Student: How can a small helical binder hold on to a site made largely of loops, where acidic side chains and exposed backbone lie among hydrophobic patches?

Tutor: It has to cover the nonpolar surface while offering partners to the polar groups it displaces water from. Our target is a cupin domain-containing protein from Pseudomonadota, possibly just one domain of it. Every structure and outcome here is computed, with no assay behind any verdict.

Student: Here is the target sequence: MANDVSTITKPGSKSGAKPGMKAGYSSAKKPVMVPGRRDFFAYRDLGVKDASNGTMRAQLTTAITGMTQPTGWHYHVCDHQFVYALKGWVELEFENGETCRLEAGDSVYIPGGLHHNELRTSDDLEILEVSVPGEIGTVPVDPPAKRA

And here is the starting binder: DEEEELELELSEEMEKHRDNPDGFIEYLRKVRREYIEKNGEKGIEKLDKLLQKEHQKFVKKYNEQ

Here is the predicted structure of the unmutated complex.
Amino acid sequence: MANDVSTITKPGSKSGAKPGMKAGYSSAKKPVMVPGRRDFFAYRDLGVKDASNGTMRAQLTTAITGMTQPTGWHYHVCDHQFVYALKGWVELEFENGETCRLEAGDSVYIPGGLHHNELRTSDDLEILEVSVPGEIGTVPVDPPAKRA
Amino acid sequence: DEEEELELELSEEMEKHRDNPDGFIEYLRKVRREYIEKNGEKGIEKLDKLLQKEHQKFVKKYNEQ
């Protein structure tokens, strides 16, 4: 039998959120535009890094002209990256030789350290990128050795 | 000439969309599509660099206001 404590909650009860974390709102009517690595993309910050106290990042990446060249083989210094395509498509290749074409409605998970390369995009690509933690690094690498 | 007309149009459209980054991006895409319809991909690399540079100018001005 549980000891019942009053179910009445005092006004202003404490938040259930972890310290330093808050709801983060981003309006498409007043986007926060930020610089990024590639001139052929536009980047919109969604406020998640600030709201999550650095534990998570989310941004929209939008093609201006489409890719003019592959991004080159690289990996990210992070725990997790998640990508969801909202419009258009992007072609990816991975160190194990697999490729995929991420079209609107598709998603891909890329763990930190996994070598990959973005080959081509449509000129109207729009993707949501989420990463954990909020600060990530990108390290260029040589292409993997060809397999016989 | 057509390059001078485009640069003038880009300046006007940048001001028109000063509070609307998505609208400016859609305009740049429209310019690119119309170029390809007329010329194919001949000269597209030069156009792409111009459009990317104009977008960078836009973002800088957008962030400074």

How do they meet?

Tutor: Through the second and third helices of the 65-residue binder. They face the target's loop residues P31, D39, F40, I64, T65, D123 and D124, along with M33, A42, A63 and K87 on its strands.

Student: The first candidate is D48V, in the binder's third helix. How does it fare?

Tutor: It is predicted to be very damaging. D48 rests against the target's T65, and with valine there is no longer a reliable model of the complex. That contact alone doesn't explain so large a loss, though a β-branched, nonpolar residue may suit this helical position poorly.

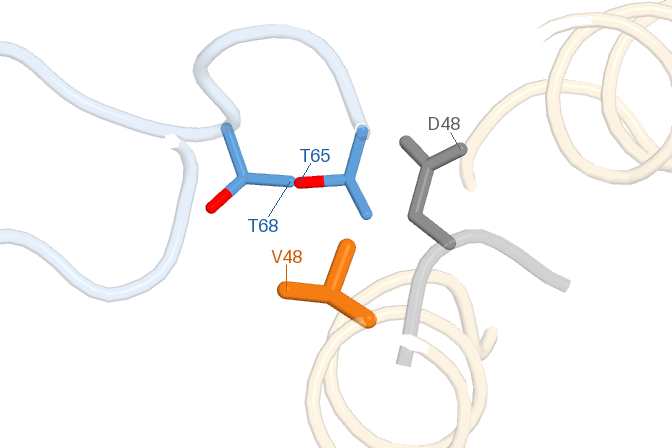
D48V is shown near target T65 and T68, with the old side chain gray, the new one orange and target residues blue. Each close-up shows one of several predicted models, with close polar atoms joined by dashes; the description keeps to bonds found in a majority of the models.

Student: What about Q56M+Y62I, further along that helix?

Tutor: The pair is expected to reduce affinity sharply. Binder Q56 hydrogen-bonds to target D39, while Y62 bonds to the backbone of target P31 and lies against M33. Neither new side chain can donate such a bond, and the binder's placement becomes uncertain. We can't divide the blame between the swaps.

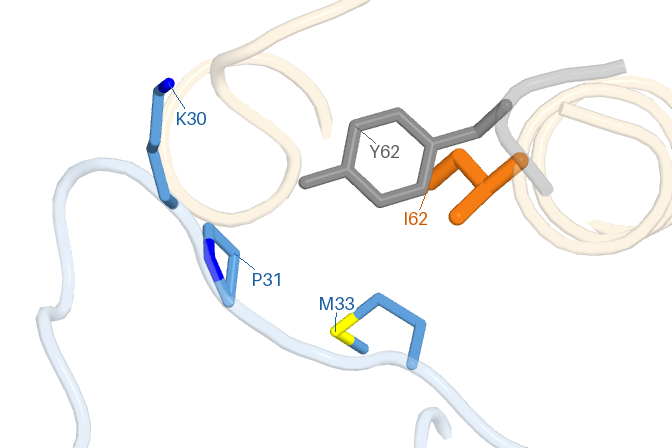
Y62I is shown with target K30, P31 and M33.

Student: And Y62N by itself?

Tutor: That too is predicted to be highly damaging, with no dependable bound arrangement. Asparagine can form hydrogen bonds, but it is probably too short to reach the target's P31 backbone, and it has no ring to cover M33. Polarity alone seems a poor substitute for tyrosine.

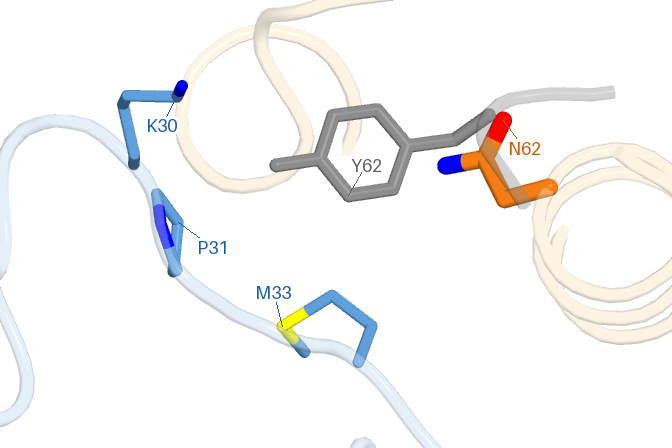
Y62N appears beside target K30, P31 and M33.

Student: What does R32Q do in the second helix?

Tutor: It is expected to reduce affinity. The binder's arginine touches target T65, hydrogen-bonds to its backbone and forms a salt bridge with D123. Glutamine keeps the T65 interactions but gives up the bridge, which suggests that the positive charge matters.

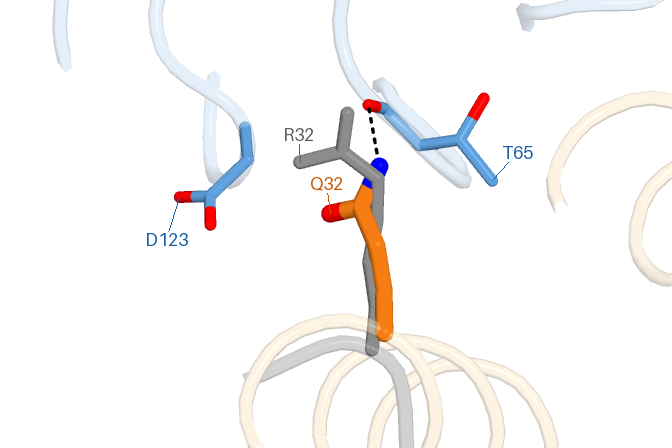
R32Q is shown with target T65 and D123.

Student: Suppose the swap there is R32L.

Tutor: Then the prediction is severely damaging, and the complex can't be modelled with confidence. Leucine offers neither a charge for target D123 nor a donor for the T65 backbone. Losing both plausibly explains why it fares worse than glutamine.

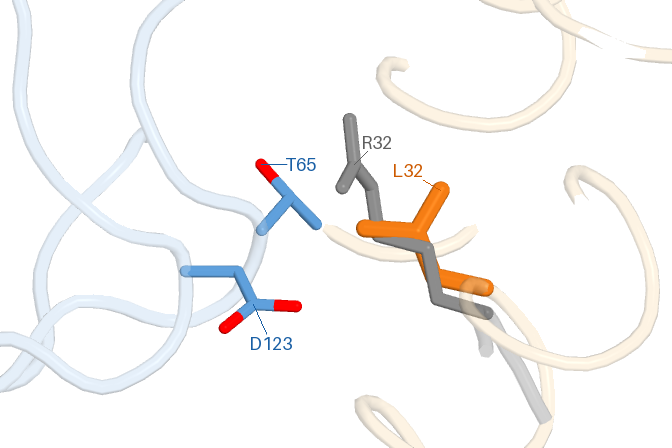
R32L appears alongside target T65 and D123.

Student: How about R29H, one turn earlier?

Tutor: This swap is expected to enhance affinity. R29 bonds to the target's A63 backbone and touches D124, but it also brings a positive charge close to K87. Histidine, shorter and mostly neutral, bonds to the backbone of both A63 and I64, and the binder's I25 now meets I64. Less repulsion and a closer fit may both help. This becomes the best design so far.

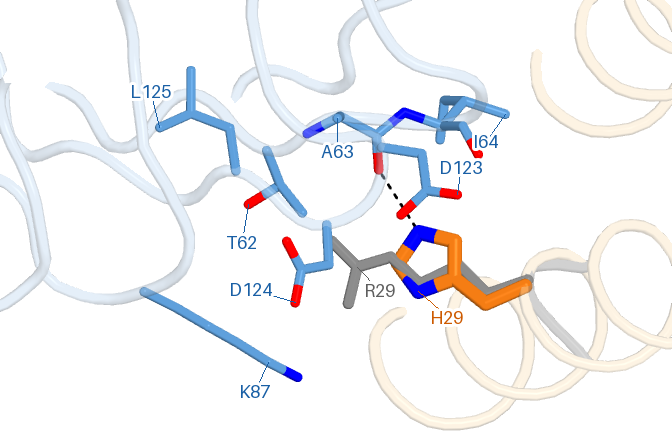
R29H is shown among target residues including A63, I64, K87 and D124.

Student: On top of that, what happens with R32K+E54M?

Tutor: Together they are predicted to be advantageous. Lysine preserves the salt bridge to target D123 and the bond to the T65 backbone, with its chain now lying against D123 instead of T65. Position 54, in the binder's third helix, makes no lasting target contact as either glutamate or methionine. It could still act indirectly, so neither swap can take the credit alone. Both carry forward with H29.

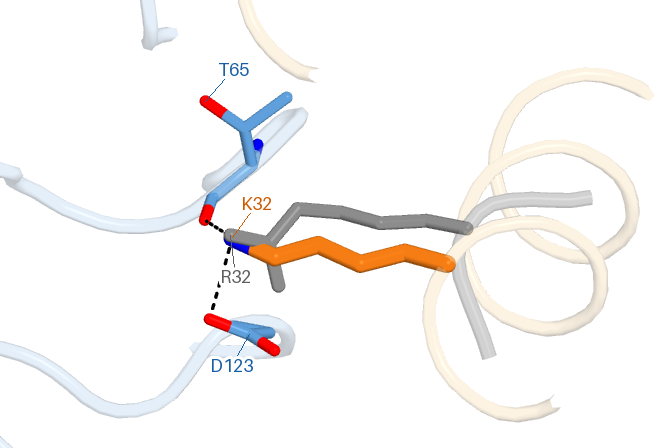
R32K is shown with target T65 and D123.

Student: What comes of P21A, in the second helix?

Tutor: Affinity is expected to fall. The binder's proline nestles against target P31 and M33, whereas alanine only grazes P31. Binder Y62 also loses its hold on P31, and K32 its bond to T65, although N63 gains contact with M33. The proline ring probably fills a nonpolar space and helps seat its neighbors, so it stays.

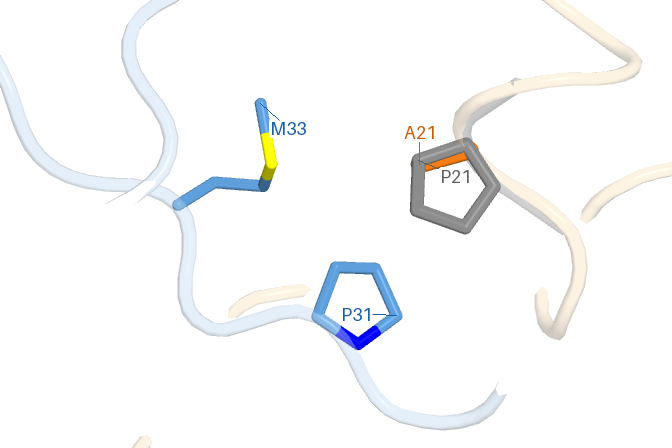
P21A appears next to target P31 and M33.

Student: And Q56H, back in the third helix?

Tutor: The prediction is advantageous. Where glutamine hydrogen-bonds to target D39, histidine lies against that residue and bonds to its backbone. Binder V59 also regains contact with M33, while K32 loses its bond to T65. A ring that supplies both surface and a hydrogen bond seems to suit this loop. H56 joins H29, K32 and M54 in the best design so far.

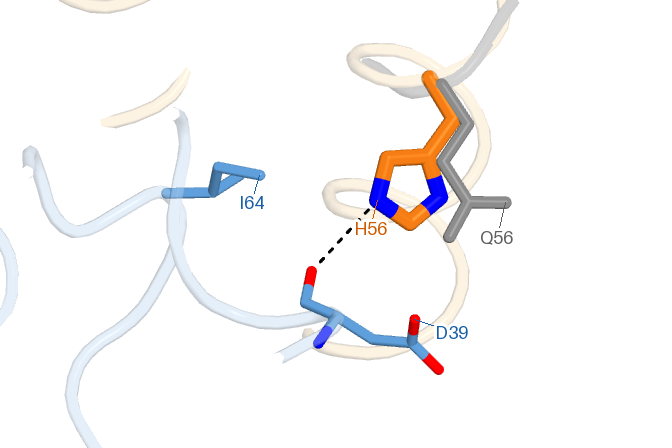
Q56H is shown with target D39 and I64.

Student: What is the verdict on N63K, near the binder's C-terminus?

Tutor: It is expected to reduce affinity greatly. Asparagine hydrogen-bonds to the backbone of target M33, but lysine finds no stable partner. Elsewhere, binder P21 loses M33, I25 loses I64, and H56 loses its bond to D39, even as K32 recovers its bond to T65. The short amide may pin down this end of the helix in a way a long, flexible chain can't.

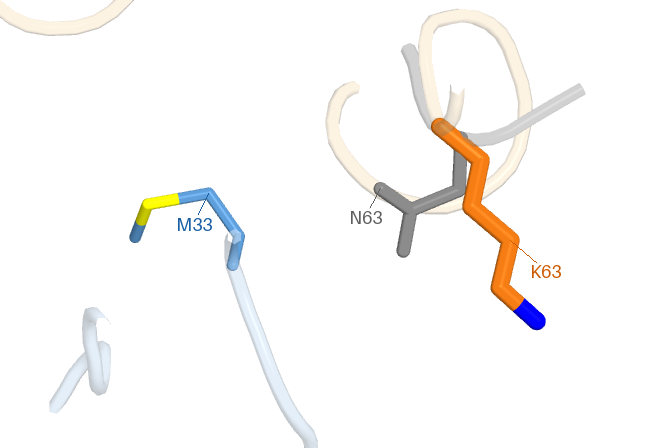
N63K appears beside target M33.

Student: How does H29K+H55F do, with a swap in each of the two helices?

Tutor: It is predicted to be strongly damaging. In the best design so far, H29 bonds to the target's A63 and D123 backbone and touches D124. Lysine merely brushes these loops, and binder I25 comes away from T62 and I64. Phenylalanine at 55 keeps histidine's contacts with target A42 and I64. The visible losses point toward position 29, but H55F isn't tested alone and may contribute.

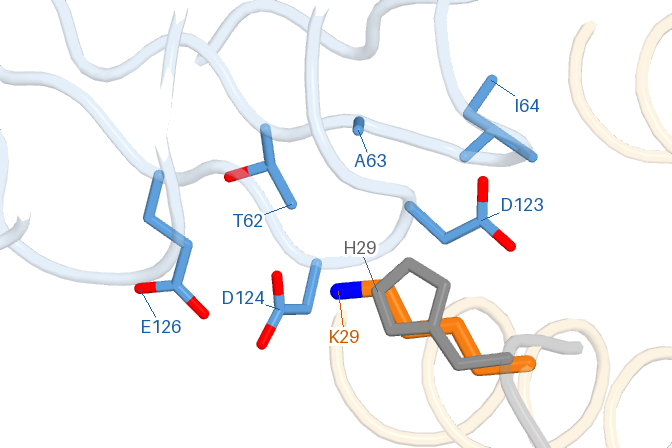
H29K is shown among target residues including T62, A63, I64, D123 and D124.

Student: What about K32Y+Q52M?

Tutor: A large drop in affinity is expected, and no trustworthy complex emerges. Tyrosine removes the charge that pairs with target D123. In the third helix, Q52 lies against target D39 and F40 and hydrogen-bonds to T65. Methionine is similar in length but lacks the amide. Either loss, or both, could be responsible.

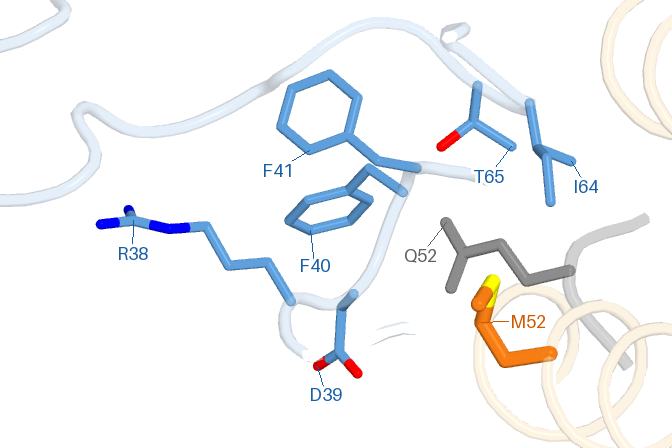
Q52M is shown among target residues including D39, F40, I64 and T65.

Student: And H29Y+K32T, both in the second helix?

Tutor: That candidate is predicted to be very damaging, leaving the binder's position unresolved. Tyrosine may be too bulky for the spot where histidine bonds to the target's backbone, and threonine is short and uncharged where lysine reaches D123. Their separate effects remain unknown.

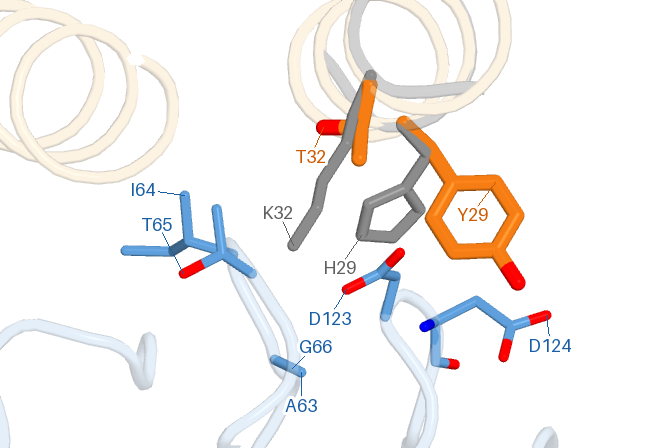
H29Y+K32T is overlaid on the earlier design's pose, near target A63, I64, T65, D123 and D124.

Student: Where does K32S+Q52Y land?

Tutor: It is expected to reduce affinity substantially. Serine loses the bridge to target D123 and only skims T65. Tyrosine covers target D39 and F40 and adds I64, but lacks glutamine's bond to T65. Binder D48 now bonds to T65 instead, while H56 loses its bond to the D39 backbone. The new contacts apparently don't make up for the polar ones lost across this pair.

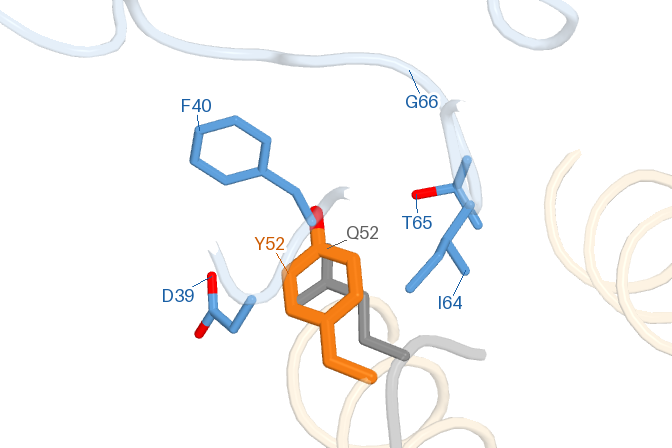
Q52Y is shown with target residues including D39, F40, I64 and T65.

Student: What would H29I+Q52V do?

Tutor: The predicted damage is large. Isoleucine still touches target D124, but its side chain can't bond to the backbone. Valine keeps D39 while losing F40 and T65. Binder I25 and H56 lose interactions too, although K32 regains T65. These β-branched, nonpolar residues probably fit the loops poorly, but we can't say which costs more.

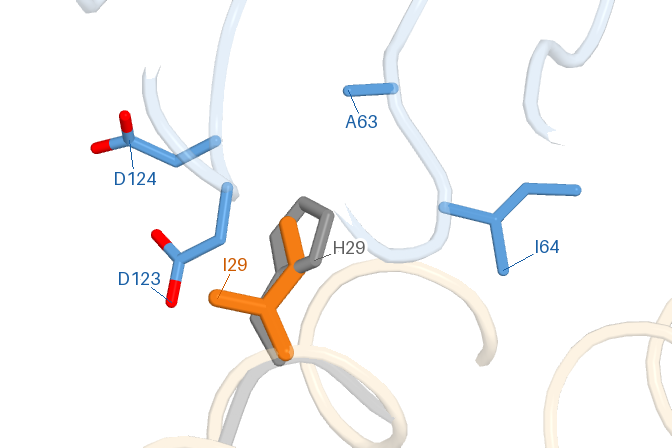
H29I appears with target A63, I64, D123 and D124.

Student: And K32M+Q52N?

Tutor: This pair is expected to reduce affinity steeply, with no credible docking. Methionine has roughly lysine's length without the charge for target D123. Asparagine keeps glutamine's amide but is a carbon shorter, perhaps too short to span F40 and T65. Again, the two effects can't be separated.

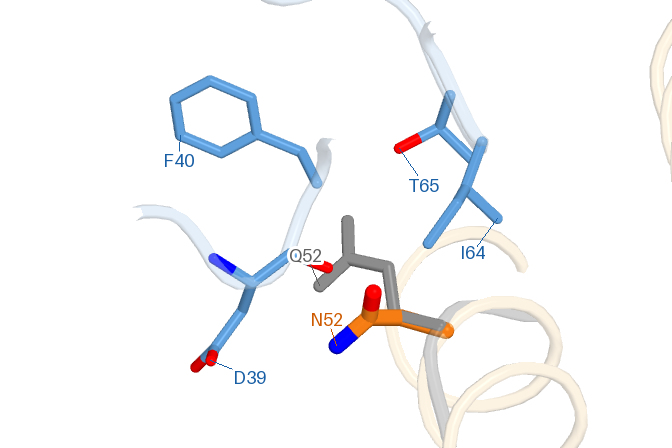
Q52N is overlaid on the earlier design's pose, beside target D39, F40, I64 and T65.

Student: Which design is the best overall, then?

Tutor: The one carrying R29H+R32K+E54M+Q56H. Its predicted affinity is far better than the starting design's, and its interface is modelled with confidence. Its sequence is: DEEEELELELSEEMEKHRDNPDGFIEYLHKVKREYIEKNGEKGIEKLDKLLQKMHHKFVKKYNEQ

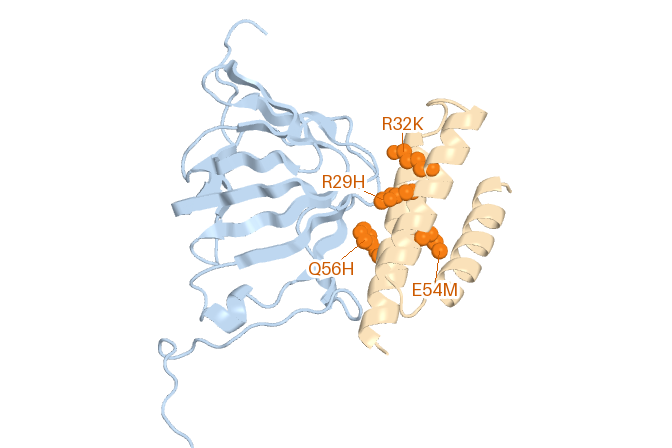
The whole final complex is shown with the target pale blue, the binder pale orange and the side chains that differ from the start as orange spheres.

Student: So what does this target want from a binder?

Tutor: The predictions favor side chains that fit closely against it and hydrogen-bond to its exposed backbone. In the binder, that means histidine at 29 for target A63 and D123, histidine at 56 for D39, tyrosine at 62 for P31, and asparagine at 63 for M33. They also favor a long, positive side chain at 32 to pair with target D123, proline at 21 against P31 and M33, and aspartate over valine at 48.

Glutamine looks worth keeping at binder position 52, though it only ever changes alongside another swap, as do H55 and the residue at 54. Binder I25, L51 and V59 supply nonpolar contact, and E26 forms a salt bridge with target K87, but none of these is varied.

The predictions argue against a positive charge at 29 near K87, against neutralizing 32, and against shrinking 21 or 62. Above all, they disfavor trading a well-placed polar group for a purely hydrophobic side chain along these loops.